The target was methionine–tRNA ligase, the enzyme that attaches methionine to its tRNA; the sequence below may be only one domain of it. The binder was a minibinder of 69 residues.

Target sequence: MTGARAGRRDNGDRRRNHDQDPRSPDVITIDDVARLDLRVGTVRSARHHPDADRLLVLEVDLGEGEPRQLVAGIKTWYTPEGLVGRQVVVVANLQPATLRGVESRGMLLAVEDASGVCVLAPERPVAPGSKVR
Starting binder: SEEEKEEIRKRRFLRKVRKIKREYGVKARIEKNPNNPNYYQVAFEMKSGEYYLLFPKSWLKEVEEVLKQ

The two are predicted to dock like this:
Amino acid sequence: MTGARAGRRDNGDRRRNHDQDPRSPDVITIDDVARLDLRVGTVRSARHHPDADRLLVLEVDLGEGEPRQLVAGIKTWYTPEGLVGRQVVVVANLQPATLRGVESRGMLLAVEDASGVCVLAPERPVAPGSKVR
Amino acid sequence: SEEEKEEIRKRRFLRKVRKIKREYGVKARIEKNPNNPNYYQVAFEMKSGEYYLLFPKSWLKEVEEVLKQ
Repeated sequence: MTGARAGRRDNGDRRRNHDQDPRSPDVITIDDVARLDLRVGTVRSARHHPDADRLLVLEVDLGEGEPRQLVAGIKTWYTPEGLVGRQVVVVANLQPATLRGVESRGMLLAVEDASGVCVLAPERPVAPGSKVR
Repeated sequence: SEEEKEEIRKRRFLRKVRKIKREYGVKARIEKNPNNPNYYQVAFEMKSGEYYLLFPKSWLKEVEEVLKQ
């Protein structure tokens, strides 16, 4: 998953929308944002997933002494060579998951537009593990 | 100390390089990292595609030695 939220309803159409439509994105508080541990990390290693043709396996330095393993479905747009040494934005407190037999301990953030997928990165290099705020 | 921490990281990295080389028996090359000039990378030529590992320029000699066996 590339960080997109499900259930976005941008209905500028004329359906009944006089009151607050429960399908609209809920307003959140700053405390809700604070629950996310978003960090910048440096990709220390990158390889193709051994058993999945859309997945890459990365080890990302989040300033934790040892890099973290992440699995990301961005192979259509990124190669291991193009990612190693780059900085990315990671959700660091996501529940671990196993994707086709490889554990992922976070989620790399990306956007998708008409040109494809673009990973999020700081505008300039920052220390690995720097918190997003 | 920062020197001790770096030595630990280096030893772990070299062990990882030896393990990959041993387990897969694949060719490897060393090259400068195109995204960060202070870093090099090992590229292992895996059947599934290349596997890249980043390391600082200061470890270059030792990584070269490990790849020679």

The site combined a target strand, T42 to H48, with the stretch T79 to R86, plus E59 and E66 nearby. It was mixed in character: acidic at E59, E66 and E81, basic at R44, R47 and R86, and greasier around P80 and V84.

In the starting design, binder helix residues R12 and K16 formed salt bridges with target E66 and E59. Binder strand residues Y52 and L54 paired backbone to backbone with target A46 and R44, Y51 packed on R47, and loop residues N33 and N35 hydrogen-bonded to the backbone of V84. Binder E31 and E50 both sat near E81, acid facing acid.

Everything here, structures and effects alike, is a model's prediction: plausible, but not tested by experiment. Each mutant was built on the current lead, which at first was the starting design.

## Mutant 1: Y39M, L54K

Were the current lead to take on Y39M and L54K, the expected result would be a large loss of binding. L54 had packed on target R44, V84 and G85, while Y39 only grazed R44. The model could no longer place the binder with confidence. Lysine probably suited this spot badly, bringing a positive charge to a greasy contact beside R44. The lead was unchanged.

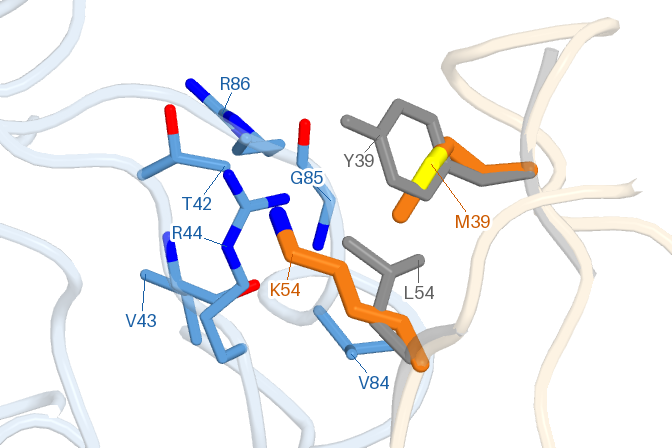
Close-up of L54K and Y39M laid onto the earlier design's pose, with old side chains gray, new ones orange and target residues T42, V43, R44, V84, G85 and R86 blue. These views use one predicted model apiece and draw its polar contacts as dashes; the text follows the consensus of the predictions, so the two can differ.

## Mutant 2: N35L, E50R, Y51I

Introduced into the current lead, N35L, E50R and Y51I together produced a large predicted loss in binding. N35 had hydrogen-bonded to the V84 backbone and packed on G85 and R86, E50 sat near E81, and Y51 packed on R47. No reliable pose survived. Y51I may have contributed by removing the aromatic ring from R47, but the three were not separated. None was kept.

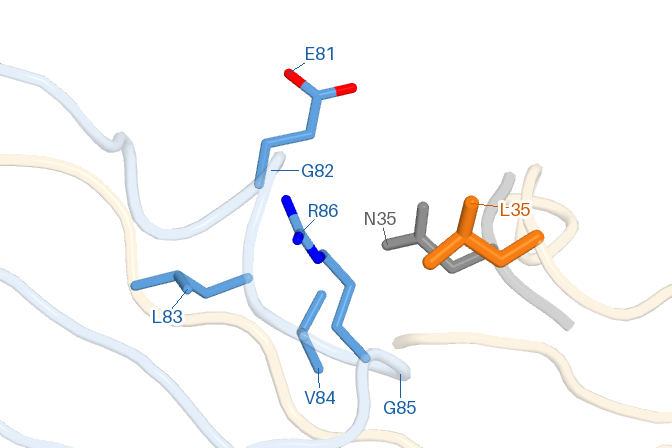
Close-up of N35L laid onto the earlier design's pose, with target residues E81, G82, L83, V84, G85 and R86.

## Mutant 3: K16R

Swapped into the current lead, the K16R change severely impaired predicted binding. K16, on the binder's first helix, had formed a salt bridge with target E59. Arginine carries the same positive charge, yet the model lost its confident placement. The contacts do not explain why. K16 stayed.

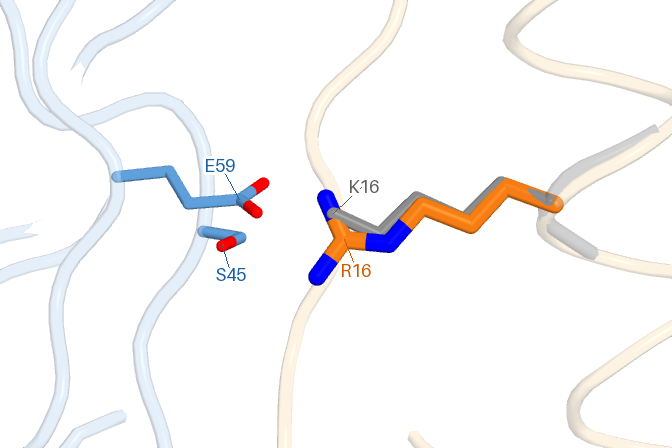
Close-up of K16R laid onto the earlier design's pose, with target residues S45 and E59.

## Mutant 4: R12K, Y52V, L54H

Our model estimated that R12K, Y52V and L54H together greatly diminished binding. R12 had bridged to E66, Y52 had packed on P80, E81 and V84 with a hydrogen bond to E81, and L54 had covered R44, V84 and G85. The complex was no longer placed with confidence. L54H is a plausible contributor, since it put a polar ring in a greasy contact, but the blame cannot be assigned. All three were dropped.

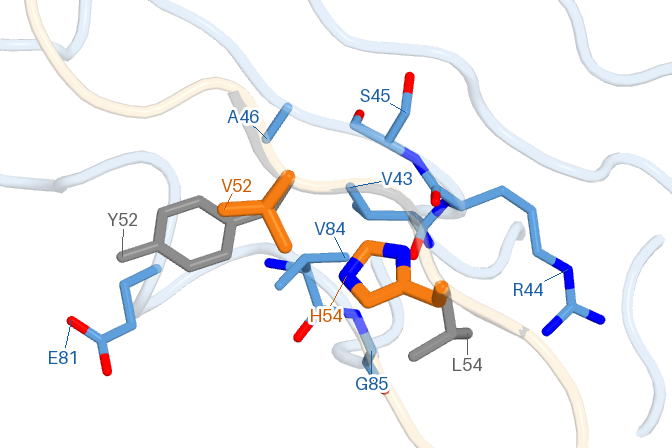
Close-up of L54H and Y52V laid onto the earlier design's pose, with target residues V43, R44, S45, A46, E81, V84 and G85.

## Mutant 5: E31K, S48D

Binder with E31K and S48D: a stronger predicted hit than the current lead. E31, on the binder's first strand, had faced target E81 with the same negative charge; K31 formed a salt bridge with it instead. Binder residue 48 only grazed target H48 before and after. Relief of the charge clash probably helped, though the pair was not split. Both substitutions were carried forward.

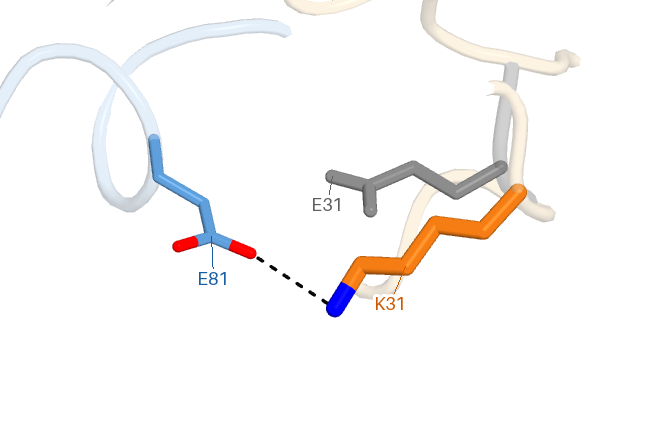
Close-up of E31K beside target residue E81.

## Mutant 6: Y52N, L54E

If the current lead were edited by Y52N and L54E, it would be expected to bind the target much less strongly. Both positions had paired with the target strand through their backbones and packed side chains around V84. The confident pose disappeared. Two polar replacements probably gave up greasy packing here, though their shares are unknown. The lead stood.

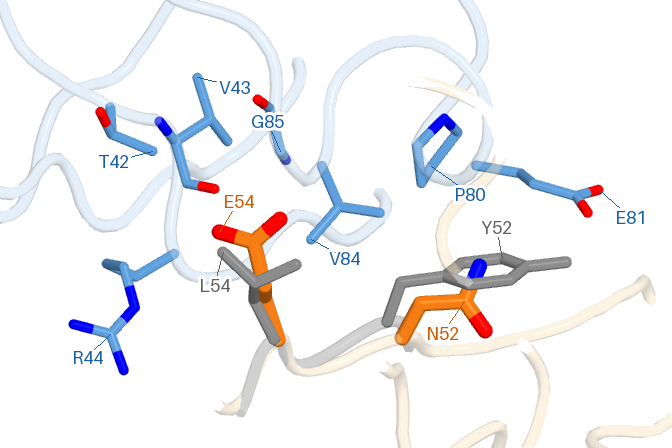
Close-up of L54E and Y52N laid onto the earlier design's pose, with target residues T42, V43, R44, P80, E81, V84 and G85.

## Mutant 7: K16H, L54E

Were the current lead to take on K16H and L54E, the predicted result would be a large loss of binding. K16 had held its salt bridge with E59, and L54 its packing on R44, V84 and G85. The model found no dependable placement. Histidine is usually a weaker positive partner than lysine, and glutamate is a poor stand-in for a greasy side chain; either could have contributed. Neither was kept.

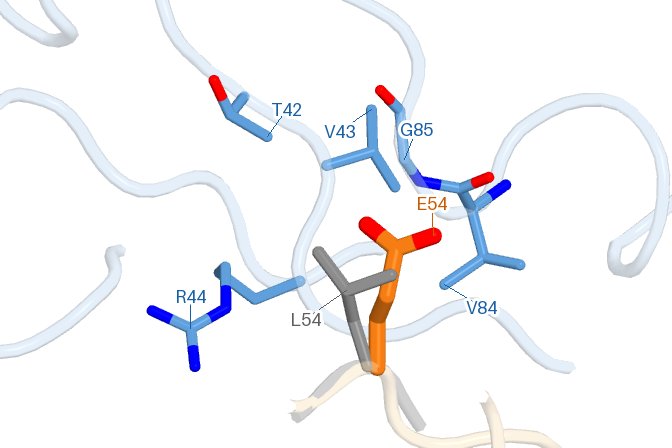
Close-up of L54E laid onto the earlier design's pose, with target residues T42, V43, R44, V84 and G85.

## Mutant 8: I8L, E23D, K31E

Introduced into the current lead, I8L, E23D and K31E produced a predicted loss in binding. Positions 8 and 23, both on the first helix, had no steady target contact before or after. K31E replaced the salt bridge to E81 with two negative charges close together, the likeliest reason for the loss, though the trio was tested as one. K31 remained.

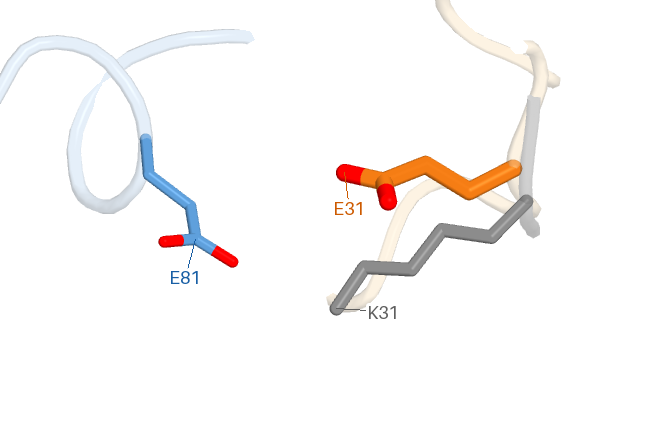
Close-up of K31E beside target residue E81.

## Mutant 9: E50Q, L54I

Swapped into the current lead, the E50Q and L54I changes left predicted binding about the same. Residue 50 made only light contact with A46, R47 and P80, and glutamine added a light touch on H48. I54 kept the backbone pairing with R44 and the packing on R44 and V84, but lost that on G85. Isoleucine is greasy like leucine, which probably explains the tolerance. The lead kept E50 and L54.

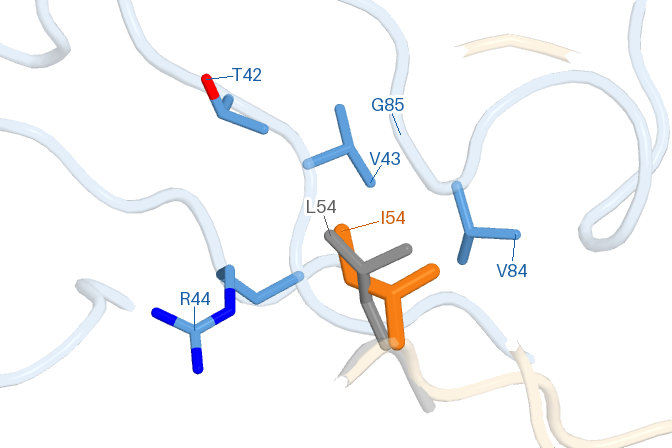
Close-up of L54I, with target residues T42, V43, R44, V84 and G85.

## Mutant 10: Y52V

Our model estimated that Y52V boosted binding. Valine gave up tyrosine's hydrogen bond to E81 but kept the backbone pairing with A46 and the packing on P80, E81 and V84. Elsewhere, K31 now packed on E81, and the E50 side chain hydrogen-bonded to the E81 backbone. A compact greasy side chain apparently suited the patch near P80 and V84. V52 was carried forward.

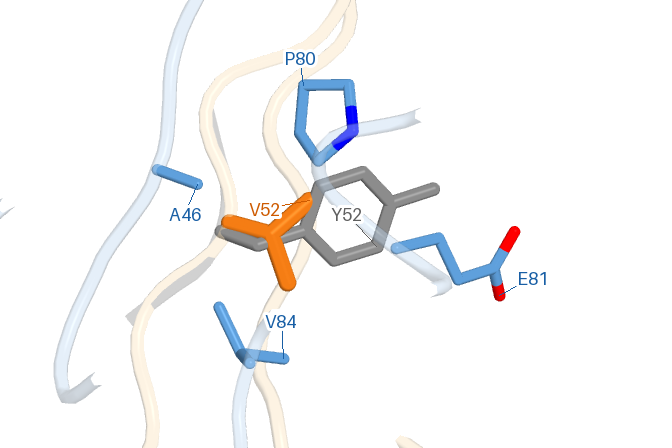
Close-up of Y52V, with target residues A46, P80, E81 and V84.

## Mutant 11: Y51E

Binder with Y51E: a weaker predicted hit than the current lead. Glutamate still packed on target R47, and its negative charge should have been welcome there. The aromatic ring it replaced was probably worth more against the arginine. Y51 stayed.

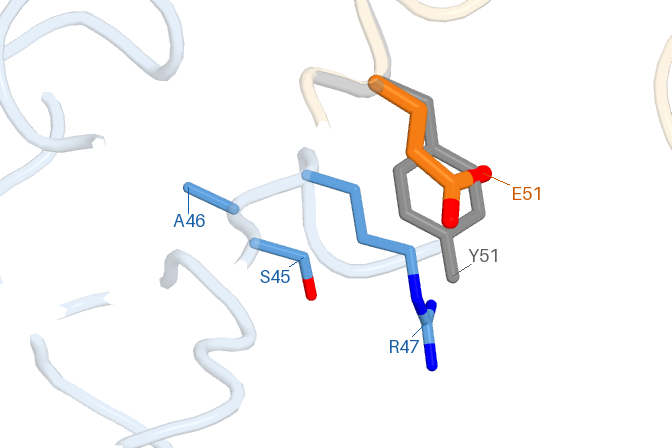
Close-up of Y51E, with target residues S45, A46 and R47.

## Mutant 12: G49F, Y51R

If the current lead were edited by G49F and Y51R, it would be expected to bind the target much less strongly. G49 had only brushed target H48, while Y51 packed on R47. The model lost its confident pose. Y51R set one positive charge against another, a likely handicap, but G49F also added bulk, and the two were not separated. Both were dropped.

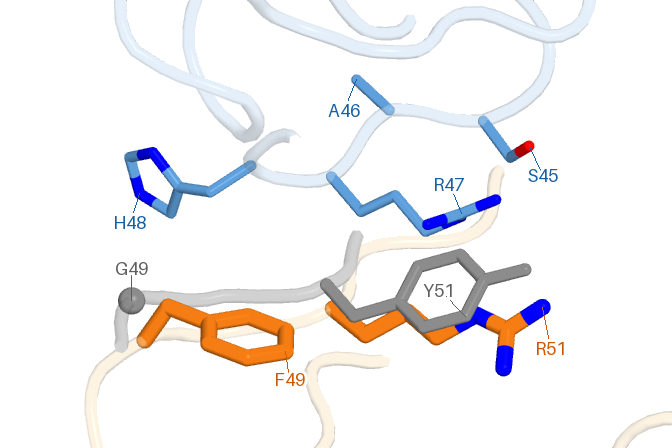
Close-up of Y51R and G49F, with target residues S45, A46, R47 and H48.

## Mutant 13: A43I

Were the current lead to take on A43I, the predicted result would be essentially no change in binding. A43 had no steady target contact; I43 packed on E81, and Q41 gained a side-chain hydrogen bond to the E81 backbone. The new packing set a greasy group against a charged one, which may be why it added little. A43 was retained.

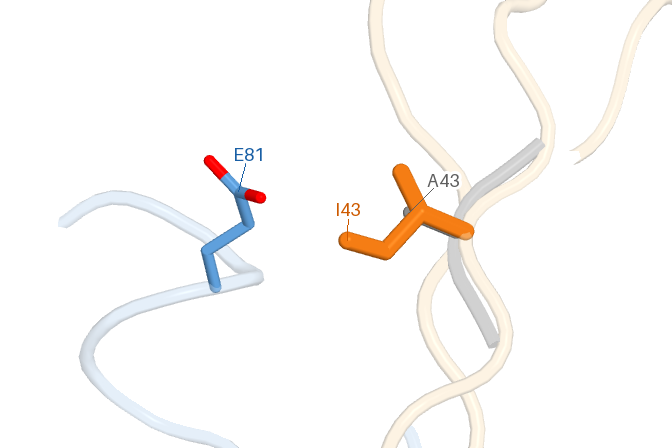
Close-up of A43I beside target residue E81.

## Mutant 14: K16R, A28G

Introduced into the current lead, K16R and A28G produced no clear net change in predicted binding. R16 preserved the salt bridge with E59, and residue 28 lacked steady target contact either way. Equal charge fits this result, but not the large loss when K16R was tried alone on the starting design, a difference the contacts leave unexplained. The lead kept K16 and A28.

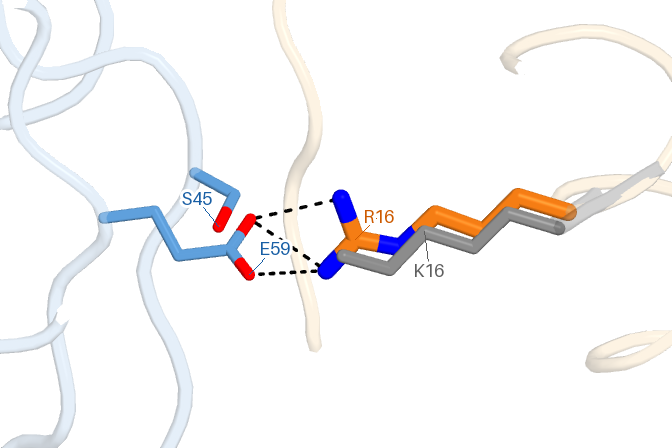
Close-up of K16R, with target residues S45 and E59.

## Mutant 15: G49Y, Y51F

Swapped into the current lead, the G49Y and Y51F changes severely impaired predicted binding. Y51 had packed on R47, and G49 had lightly touched H48. No trustworthy pose remained. Phenylalanine keeps the aromatic ring, so the bulk added at G49 is the likelier problem, though neither was tested alone. The lead did not change.

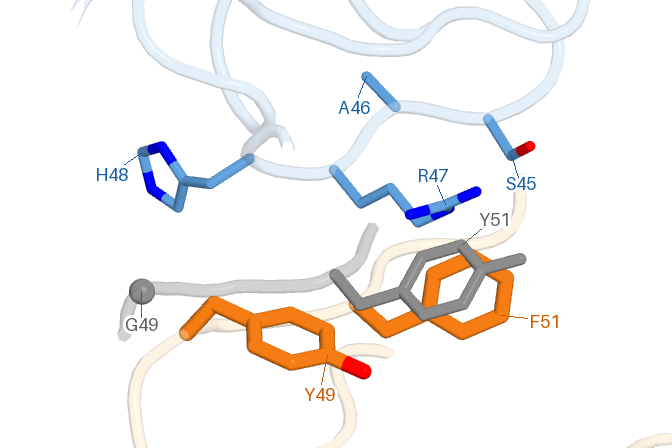
Close-up of Y51F and G49Y, with target residues S45, A46, R47 and H48.

## Mutant 16: N33F, V52D, L53G

Our model estimated that N33F, V52D and L53G together greatly diminished binding. N33 had hydrogen-bonded to the V84 backbone, V52 had packed on P80, E81 and V84, and L53 on S45. Confidence in the pose was lost. V52D probably hurt by bringing a negative charge close to E81, but the other two also removed contacting groups. None was adopted.

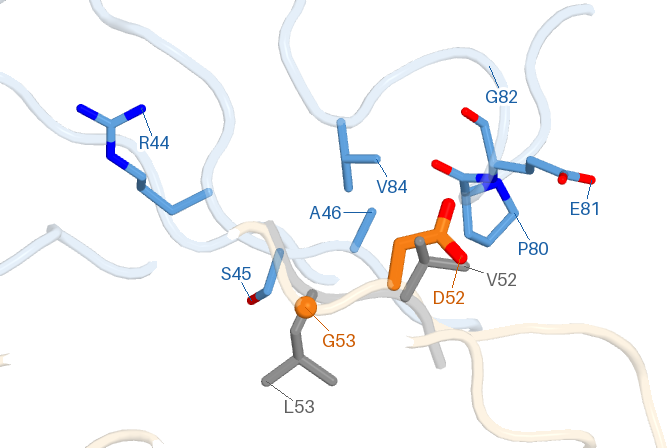
Close-up of V52D and L53G laid onto the earlier design's pose, with target residues R44, S45, A46, P80, E81, G82 and V84.

## Mutant 17: K31N, N35W, M46K

Binder with K31N, N35W and M46K: a stronger predicted hit than the current lead. N31 gave up the salt bridge to E81 and merely grazed it. W35 lost asparagine's hydrogen bonds to the G82 and V84 backbone but packed on G82, G85 and R86. Binder residue 46 had no steady target contact, while E50 gained backbone hydrogen bonding with target H48. The broad aromatic surface of W35 probably helped, though the trio was not separated. All three were carried forward.

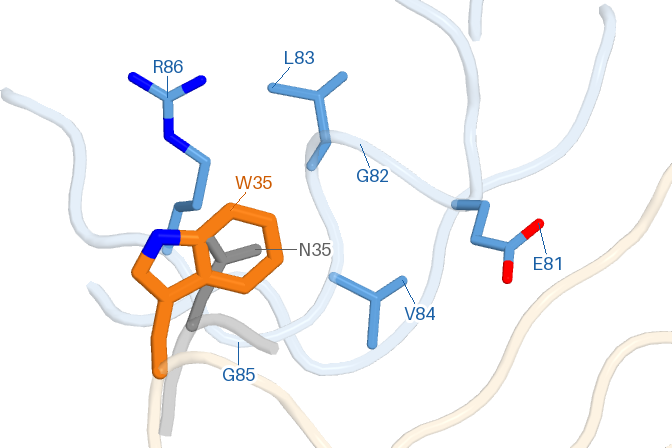
Close-up of N35W, with target residues E81, G82, L83, V84, G85 and R86.

## Mutant 18: N31K, V52K, L53Q

If the current lead were edited by N31K, V52K and L53Q, it would be expected to bind the target much less strongly. N31 had barely met E81, V52 had packed on P80, E81 and V84, and L53 on S45. The model could not settle on a pose. V52K probably cost greasy packing, even with an acid nearby, but its share is unproven. The lead held.

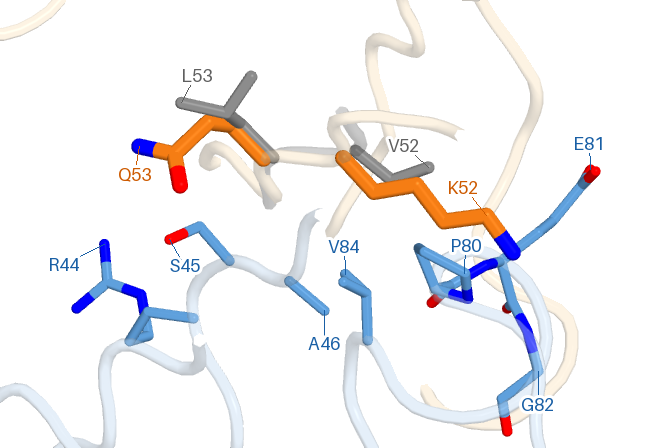
Close-up of V52K and L53Q laid onto the earlier design's pose, with target residues R44, S45, A46, P80, E81, G82 and V84.

## Mutant 19: Q41Y, V52Y, L54N

Were the current lead to take on Q41Y, V52Y and L54N, the predicted result would be a large loss of binding. Q41 had hydrogen-bonded to E81, while V52 and L54 had packed around V84. The confident placement vanished. L54N likely weakened a greasy contact, and V52Y undid a substitution that had helped alone, but the shares are unresolved. All three were rejected.

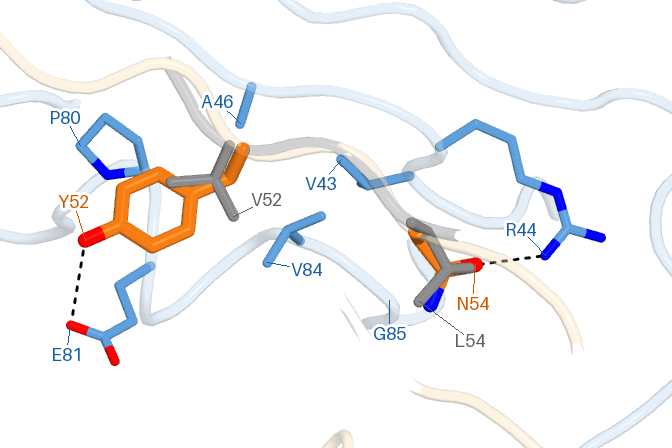
Close-up of V52Y and L54N, with target residues V43, R44, A46, P80, E81, V84 and G85.

## Final design

The overall best was the lead from mutant 17, predicted to be far better than the start. It carried E31N, N35W, M46K, S48D and Y52V.

Final binder: SEEEKEEIRKRRFLRKVRKIKREYGVKARINKNPWNPNYYQVAFEKKDGEYVLLFPKSWLKEVEEVLKQ

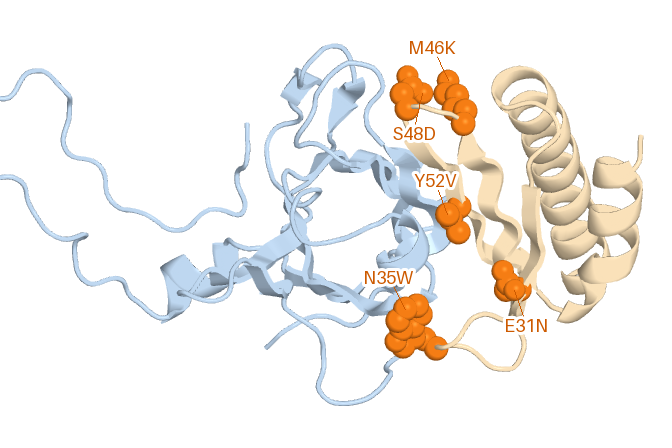
The whole final complex, with the target pale blue, the binder pale orange and the side chains that differ from the start shown as orange spheres.

## What this target wants from a binder

The predictions favored a binder strand paired with target R44 to H48, with greasy side chains at 52 and 54. Valine beat tyrosine at 52 when tested alone. At 54, leucine or isoleucine served, while every mutant with a polar or charged residue there lost heavily, always alongside other substitutions. Position 51 favored an aromatic side chain against R47; glutamate alone was worse. G49 is best left small, though its bulky replacements were never isolated.

At loop position 35, tryptophan looked promising over G82, G85 and R86, with its credit shared. N33 is worth keeping for its hydrogen bond to the V84 backbone.

On the helix, positive side chains at 12 and 16 suited E66 and E59, although K16R gave conflicting results. Near E81, the predictions disfavored glutamate at 31; lysine and asparagine both appeared in improved designs, and R29 formed a salt bridge with E81 in the final one. The main things to avoid were acids crowding E81, a positive charge facing R47, and polar groups replacing the greasy contacts around V84.